Minibinder design review: a phage DUF4183 domain-containing protein

The target was a DUF4183 domain-containing protein from an uncultured Caudovirales phage, possibly a single domain of it.

Target sequence: MAVFLSPFGGAGWQFFNNDGTVLWGGKIYTYAAGTNTPQATYTTSAGSIAHTNPIILNSAGRVSTGEIWLLSTSAYKFVLNTSADVLIATYDNVWGIGAAGGSEAITPIIYNATGTGSQTTFGLGSTPTNENLTNIYINGVYQQKNTYLLSGANLVFSTAPPVTSLIEVSFT

Starting binder sequence: SEAEVARLRRQIAIVAAIYRGKLSQLRKYLERTGGDPEVLADIKAQIRRIIRDLQILRRQLREAERELARQ

This is the structural model for those sequences.
């Protein structure tokens, strides 16, 4: 049975309580979408070993095996609770994310930098293949494509990112 | 098909909602801790995964929209 990586809690997520503390012992209940019928999730892309249900978060607020894999043909409902079973969030109708039907599977490159308040040109280390597939965030805020240019391997902002700002670029 | 386009749009909306929830948790963590470098690196990795998921879904949506336009 094919499994796809979950967009909720997928790989390397650290979970927090609503107050920002680490969600030690937190619980992720997994159901068939729109129901309270338990539906299995899996620890790896092999889809051979099921997680417990609920999945219990370790002392770091993480899934111990690091990943949550979903049956590729099924939608899930996730219920995230504290260790005391106080509800934090519910996400219904969630599907695993698989590679597109084989023809355009592209692994994006992630570039990180810190704004200086004056620097407008940042070297990405390789040339983006398509400007329309480039996503740029400054302090988590999406940057509209008309606020920057891509010139070879260089990202050029119209306005220098603020000093200490966190720049993240996803490109192919 | 129209059904496939609608499904993908719903999926993107759901993933975006998950992402917004994660950003809220990250904001509260940063307010509490000031951004421990090790934890911040993990948070950045988590954001990268979400961005990848959205890019995959947006590509699938564009493909589905192109197929619909051909009909």
């Amino acid at each position: 049975m094919a499994v796809f990586l979950s967009p909720f809690g997928g790989a390397g997520w650290q979970f927090f309580n609503n107050d920002g503390t680490v969600l030690w012992g937190g619980k992720i209940y997994t159901y068939a979408a729109g129901t309270n019928t338990p539906q299995a999730t899996y620890t790896t892309s092999a889809g051979s070993i099921a997680h417990t249900n609920p999945i219990i978060l370790n002392s770091a607020g993480r899934v111990s095996t690091g990943e949550i894999w979903l049956l590729s043909t099924s939608a899930y409902k996730f219920v995230l609770n504290t260790s005391a079973d106080v509800l934090i969030a519910t996400y219904d109708n969630v599907w695993g994310i698989g590679a597109a039907g084989g023809s355009e599977a592209i692994t994006p490159i992630i570039y990180n930098a810190t704004g200086t308040g004056s620097q407008t040109t940042f070297g990405l280390g390789s040339t983006p293949t398509n400007e329309n597939l480039t996503n740029i965030y400054i302090n988590g805020v999406y940057q509209q494509k008309n606020t920057y240019l891509l010139s070879g391997a260089n990202l050029v902002f119209s306005t220098a990112p603020p000093v200490t700002s966190l720049i993240e670029v996803s490109f192919t | 098909s129209e059904a496939e386009v609608a499904r993908l749009r719903r999926q993107i909306a759901i993933v975006a909602a998950i992402y917004r929830g994660k950003l809220s948790q990250l904001r509260k963590y940063l307010e509490r801790t000031g951004g421990d470098p090790e934890v911040l690196a993990d948070i950045k990795a988590q954001i990268r995964r979400i961005i990848r998921d959205l890019q995959i879904l947006r590509r699938q949506l564009r493909e589905a929209e192109r197929e619909l336009a051909r009909q």

All structures and outcomes described here were predicted by computer, and no binding was measured.

The first variant was K22Q, in helix 1 of the binder, where the lysine lay against target W13 and hydrogen-bonded to the backbone of target Q14. Predicted binding was essentially unchanged, and the starting design remained the parent sequence. Glutamine kept the W13 contact but lost the hydrogen bond, suggesting that neither this bond nor the positive charge was essential.

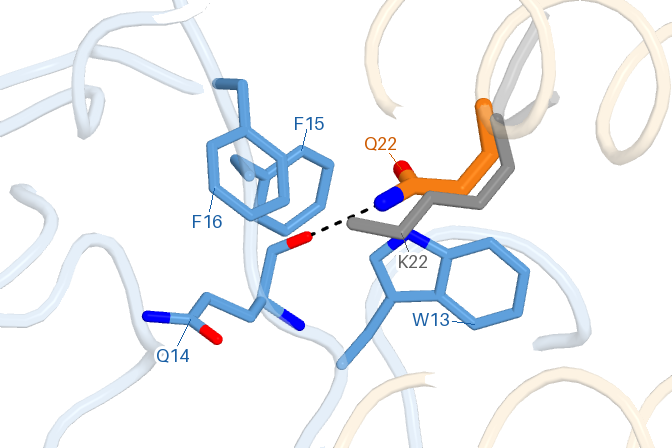
K22Q near target W13, Q14 and F16, with the old binder overlaid on the new pose (old side chain gray, new one orange, target residues blue). Dashes in these pictures mark polar contacts in a single prediction; only those that persist from model to model count as bonds in the text.

Q11M+I50Y changed both helices. Binder Q11 had rested on target W95 and hydrogen-bonded to its backbone, while I50 in helix 2 touched target W13. The variant ranked far lower and could not be placed reliably on the target. Methionine cannot supply glutamine's amide hydrogen bond, and tyrosine may have been too bulky, but their effects could not be separated.

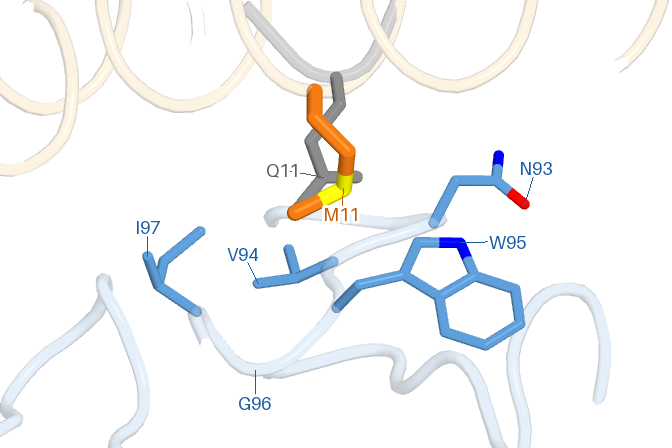
Q11M beside target N93, W95 and I97, with the variant superposed on the earlier pose.

Q25L replaced a helix 1 glutamine that contacted target F16 and hydrogen-bonded to its backbone. Predicted binding improved, and this became the parent sequence. Leucine lay against target F16 and N18, while binder Y19 gained contacts with target P7 and W13, including a hydrogen bond to the P7 backbone. A compact nonpolar side chain probably suited the F16 ring well enough to outweigh the bond that glutamine had made.

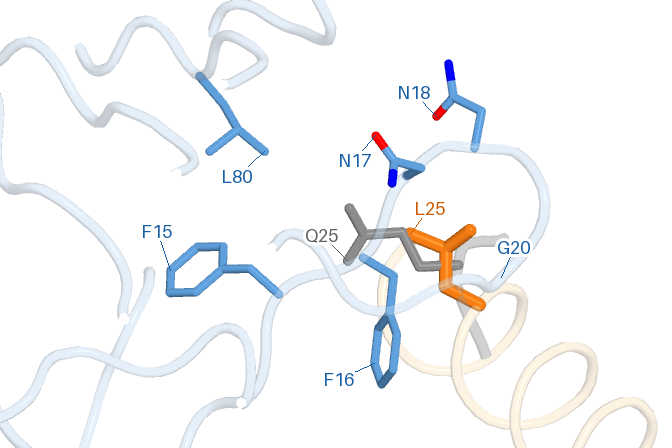
Q25L with target F16, N17 and N18.

In L26M+I47T, the helix 1 leucine had touched target F16, and the helix 2 isoleucine had only grazed target L166 and E168. The ranking was about level with the parent sequence, which was retained. Methionine preserved the nonpolar contact with F16, and threonine made no consistent contact. The pair apparently conserved the useful packing and gave up only a marginal interaction.

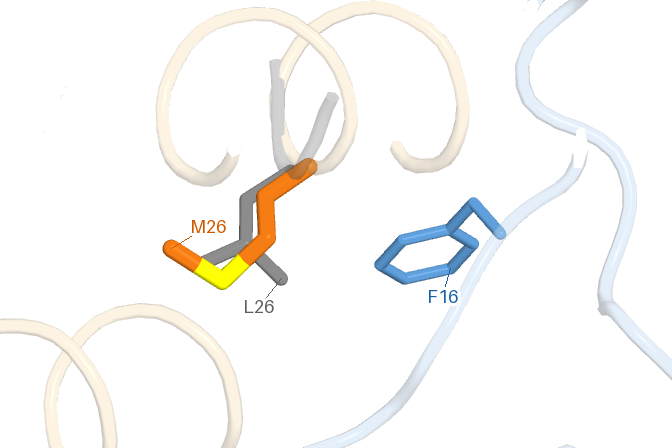
L26M next to target F16.

Q46E altered a helix 2 glutamine that hydrogen-bonded to the backbone of target Q14. Predicted binding was sharply reduced, and no dependable binding arrangement emerged. Glutamate has nearly the same shape as glutamine, but it is negatively charged and cannot donate a hydrogen bond. The site therefore seemed to need the neutral amide's chemistry as well as its size.

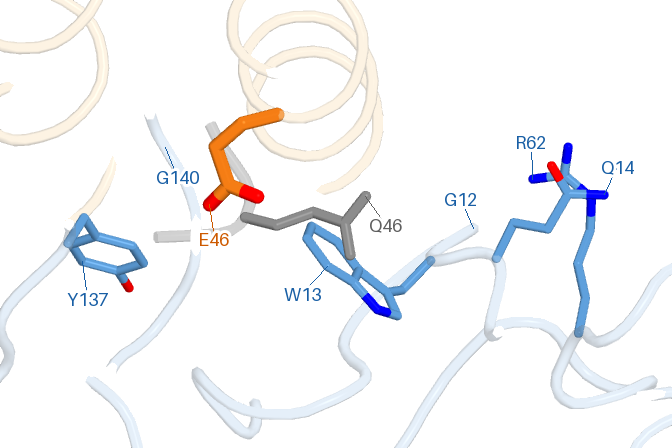
Q46E among target G12, W13, Q14 and R62.

Y29H+A45R combined a swap at a helix 1 tyrosine, which lay against target Q14, F16 and V22, with one at a helix 2 alanine that had no regular target contact. This variant ranked higher and became the parent sequence, carrying Q25L along. The binder shifted, and histidine kept the F16 contact while adding a hydrogen bond to the backbone of target G20. R45 made no lasting contact. A small ring able to both pack and hydrogen-bond was a plausible explanation, although neither swap was tested alone.

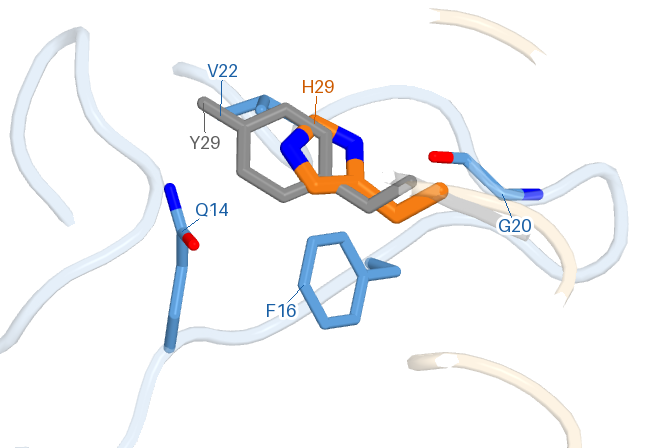
Y29H with target Q14, F16, G20 and V22.

R52N changed a helix 2 arginine that had no persistent contact with the target. Predicted binding stayed about the same, and the swap was not kept. The binder moved on the target, but asparagine did not engage it either, as would be expected of a position outside the working interface.

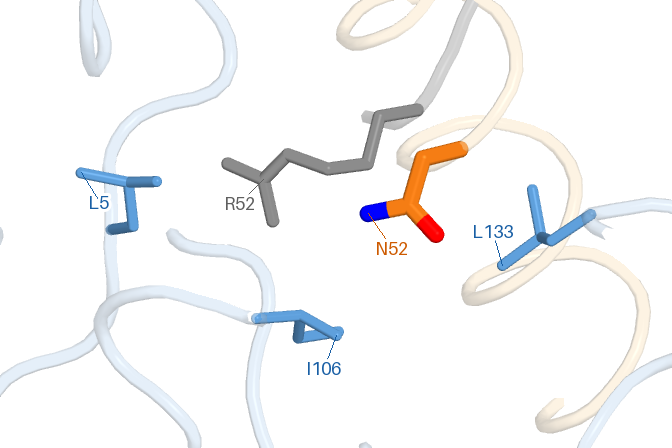
R52N shown with target L5, I106 and L133.

Q11N+Q46F replaced the glutamines that hydrogen-bonded to the target backbone at W95 and Q14, respectively. It ranked lower than the parent sequence. In a shifted pose, N11 still touched target W95 and F46 lay on target W13, but both hydrogen bonds were gone, as was the one from binder Y19 to target P7. Asparagine may have been too short, and phenylalanine has no polar group to offer. The added packing apparently did not compensate.

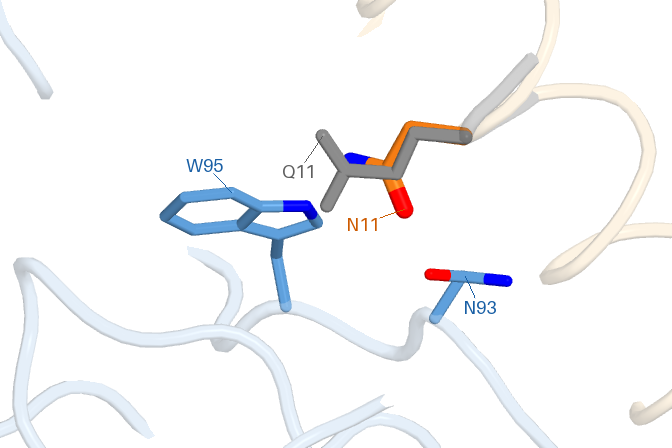
Q11N near target N93 and W95, with the old binder overlaid on the new pose.

I14R+Q46F paired the same helix 2 swap, at the glutamine bonded to target Q14, with a change to a helix 1 isoleucine that rested on target N93. Here predicted binding was greatly reduced, and the model gave no trustworthy complex. A long, charged arginine may have fitted poorly in place of isoleucine, but the accompanying loss of Q46 prevented a verdict on position 14.

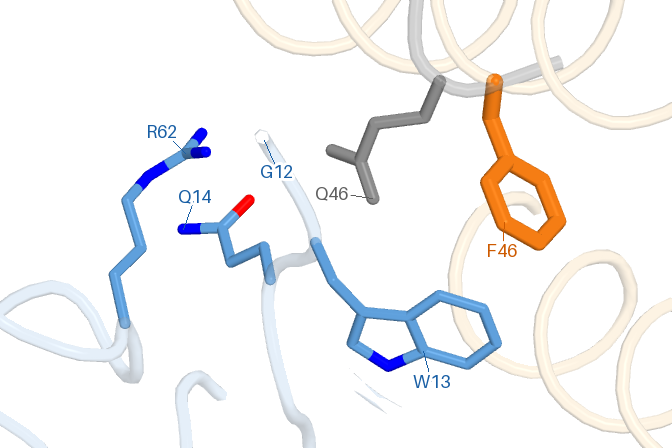
Q46F near target W13, Q14 and R62, with the variant superposed on the earlier pose.

L25F enlarged the binder leucine that sat against target F16 and N18. The variant ranked far below the parent sequence. Phenylalanine kept those neighbors and also reached target N17 and I88, but the binder shifted and its R7 lost contact with target W95. The ring may have been too large for the original seating. Together with Q25L, this suggested a preference for a nonpolar side chain of moderate size.

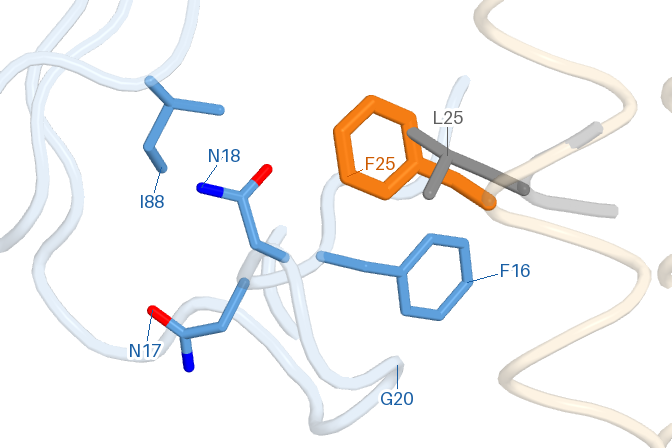
L25F with target F16, N17, N18 and I88.

K22W put tryptophan in place of the lysine that touched target W13 and bonded to the target Q14 backbone. Predicted binding was reduced. Tryptophan retained both interactions and added contact with target F16, so its contacts did not explain the decline. Since the pose moved, and the slimmer glutamine had been tolerated earlier, bulk was a possible cause.

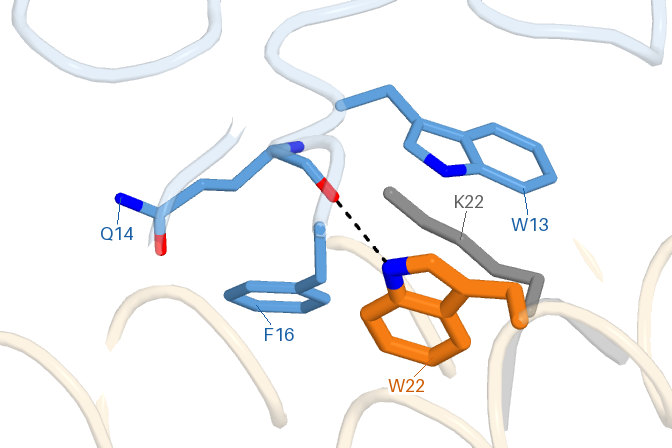
K22W beside target W13, Q14 and F16, with the old binder overlaid on the new pose.

R59T shortened a helix 2 arginine that only brushed target S103. There was no clear change in ranking, and the parent sequence stood. Threonine made no sustained contact, the pose shifted, and binder R7 again left target W95. Neither lost contact seemed to matter much, which also made R7 an unlikely explanation for the L25F result.

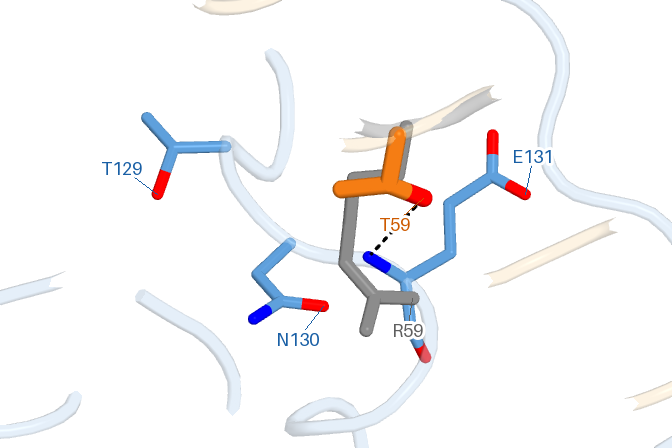
R59T with target T129, N130 and E131, with the old binder overlaid on the new pose.

H29R replaced the binder histidine that lay on target F16 and hydrogen-bonded to the target G20 backbone. A large reduction in predicted binding followed. Arginine still touched F16, but the G20 bond disappeared and the binder moved. Although arginine is a good hydrogen-bond donor, its long, flexible chain probably could not reproduce the geometry of the compact ring.

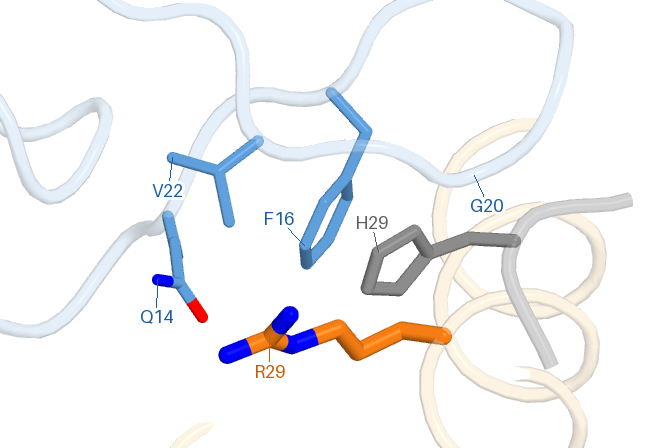
H29R with target Q14, F16, G20 and V22.

R32G removed a helix 1 side chain that rested on target G20 and T21. This variant ranked much lower, with no reliable placement on the target. Glycine leaves nothing to cover that loop and also tends to destabilize helices, so the cost could have come from the interface, the binder's fold or both.

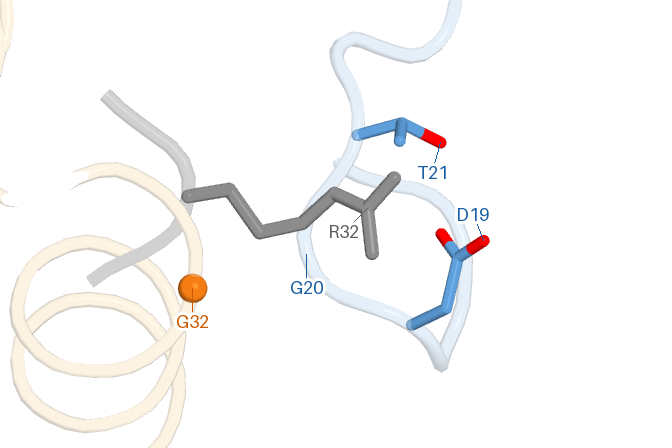
R32G near target D19, G20 and T21, with the variant superposed on the earlier pose.

Q11I+K28L made two polar helix 1 positions hydrophobic. Binder Q11 had bonded to the backbone of target W95, and K28 had bonded to that of target N18 while lying against target D19. Predicted binding was heavily reduced, and the binder's position was left uncertain. Neither new side chain can form hydrogen bonds, and leucine also removed a positive charge beside the acidic D19. Either swap could have been responsible.

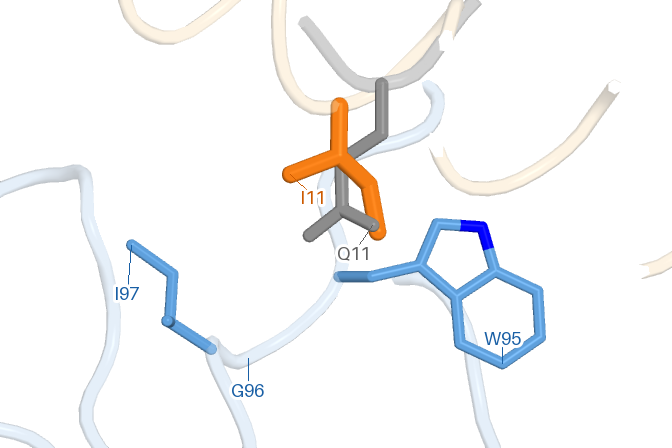
Q11I beside target W95, G96 and I97, with the variant superposed on the earlier pose.

Q11W+Q60M changed the glutamine that packed and bonded at target W95, along with a helix 2 glutamine bonded to the backbone of target G98. The pair ranked far lower. Tryptophan kept the W95 interactions and extended over target G96 and I97, whereas methionine had no stable contact and the pose shifted. Loss of the G98 bond or crowding by tryptophan might have accounted for the result.

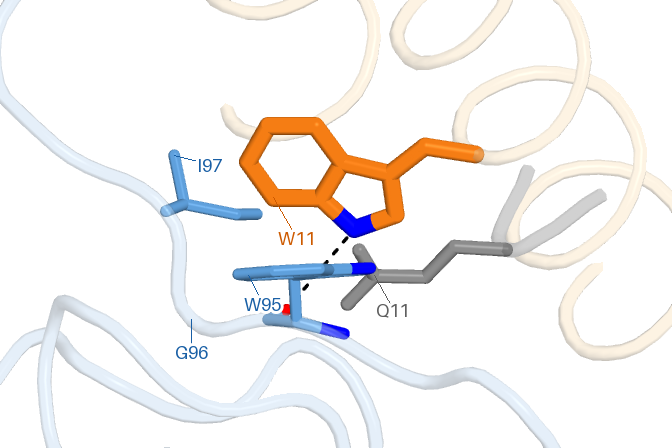
Q11W with target W95, G96 and I97.

I18R substituted the helix 1 isoleucine that nestled against target W13 and Y91. Predicted binding was strongly reduced, and no credible binding mode was found. These aromatic residues offer a largely nonpolar surface, where burying a charged side chain would probably be costly.

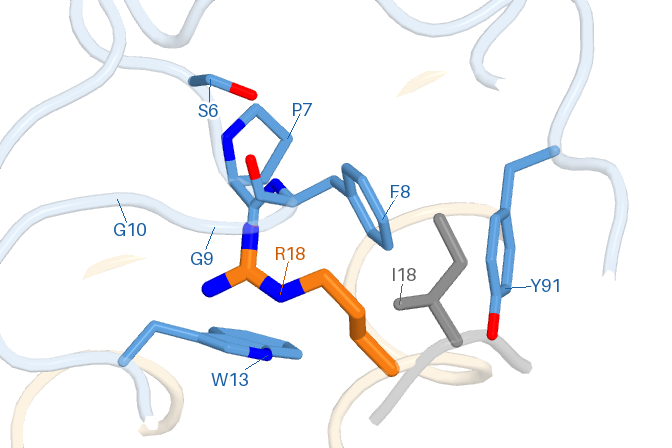
I18R among target P7, F8, W13 and Y91, with the variant superposed on the earlier pose.

D42T changed the helix 2 aspartate that formed a salt bridge with target R62. The variant ranked much lower than the parent sequence. Threonine did not hold any target contact, the binder shifted, and its Q46 lost the hydrogen bond to target Q14. The salt bridge may thus have helped to position the neighboring part of helix 2.

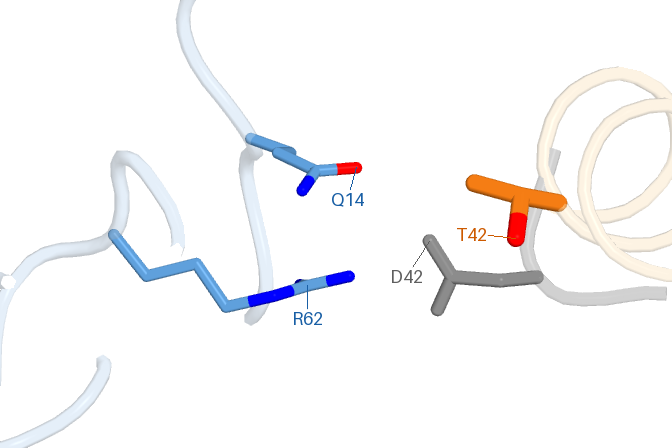
D42T with target Q14 and R62.

The best design overall carried Q25L+Y29H+A45R. It ranked far higher than the starting design, and its interface was predicted with confidence.

Final binder sequence: SEAEVARLRRQIAIVAAIYRGKLSLLRKHLERTGGDPEVLADIKRQIRRIIRDLQILRRQLREAERELARQ

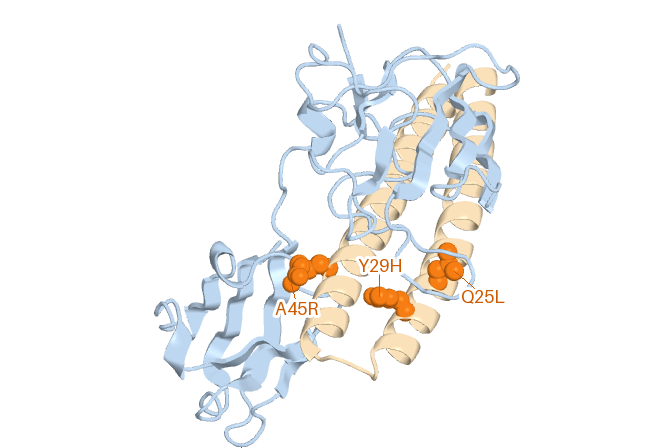
The whole final complex, with the target pale blue, the binder pale orange and the side chains that differ from the start as orange spheres.

The predictions favored a binder whose first helix followed the target surface from W95, past W13 and F16, to the loop at N18 to T21. Nonpolar side chains of moderate size suited the aromatic patches: binder I18 against target W13 and Y91, and binder L25 and L26 against target F16. Binder Y19 added packing and a backbone hydrogen bond at target P7. Beyond these, the favored choices were histidine at binder position 29, reaching the target G20 backbone, and arginine at 32, covering the loop.

On helix 2, the predictions favored an acidic side chain at 42 for target R62 and a neutral amide at 46 for the target Q14 backbone. Binder Q11, K28 and Q60 also bonded to the target backbone and appeared worth keeping, though they were only changed in pairs. Binder D53, I56 and L57 covered target I97 but went untested. Positions 52 and 59 tolerated change, as did 26 and 47 together.

The swaps to avoid, according to the predictions, were arginine at 18 or 29, large aromatic rings at 22 or 25, glycine at 32, loss of the charge at 42 and gain of a negative charge at 46. Well-fitted side chains and well-placed polar groups appeared to count for more than touching additional target surface.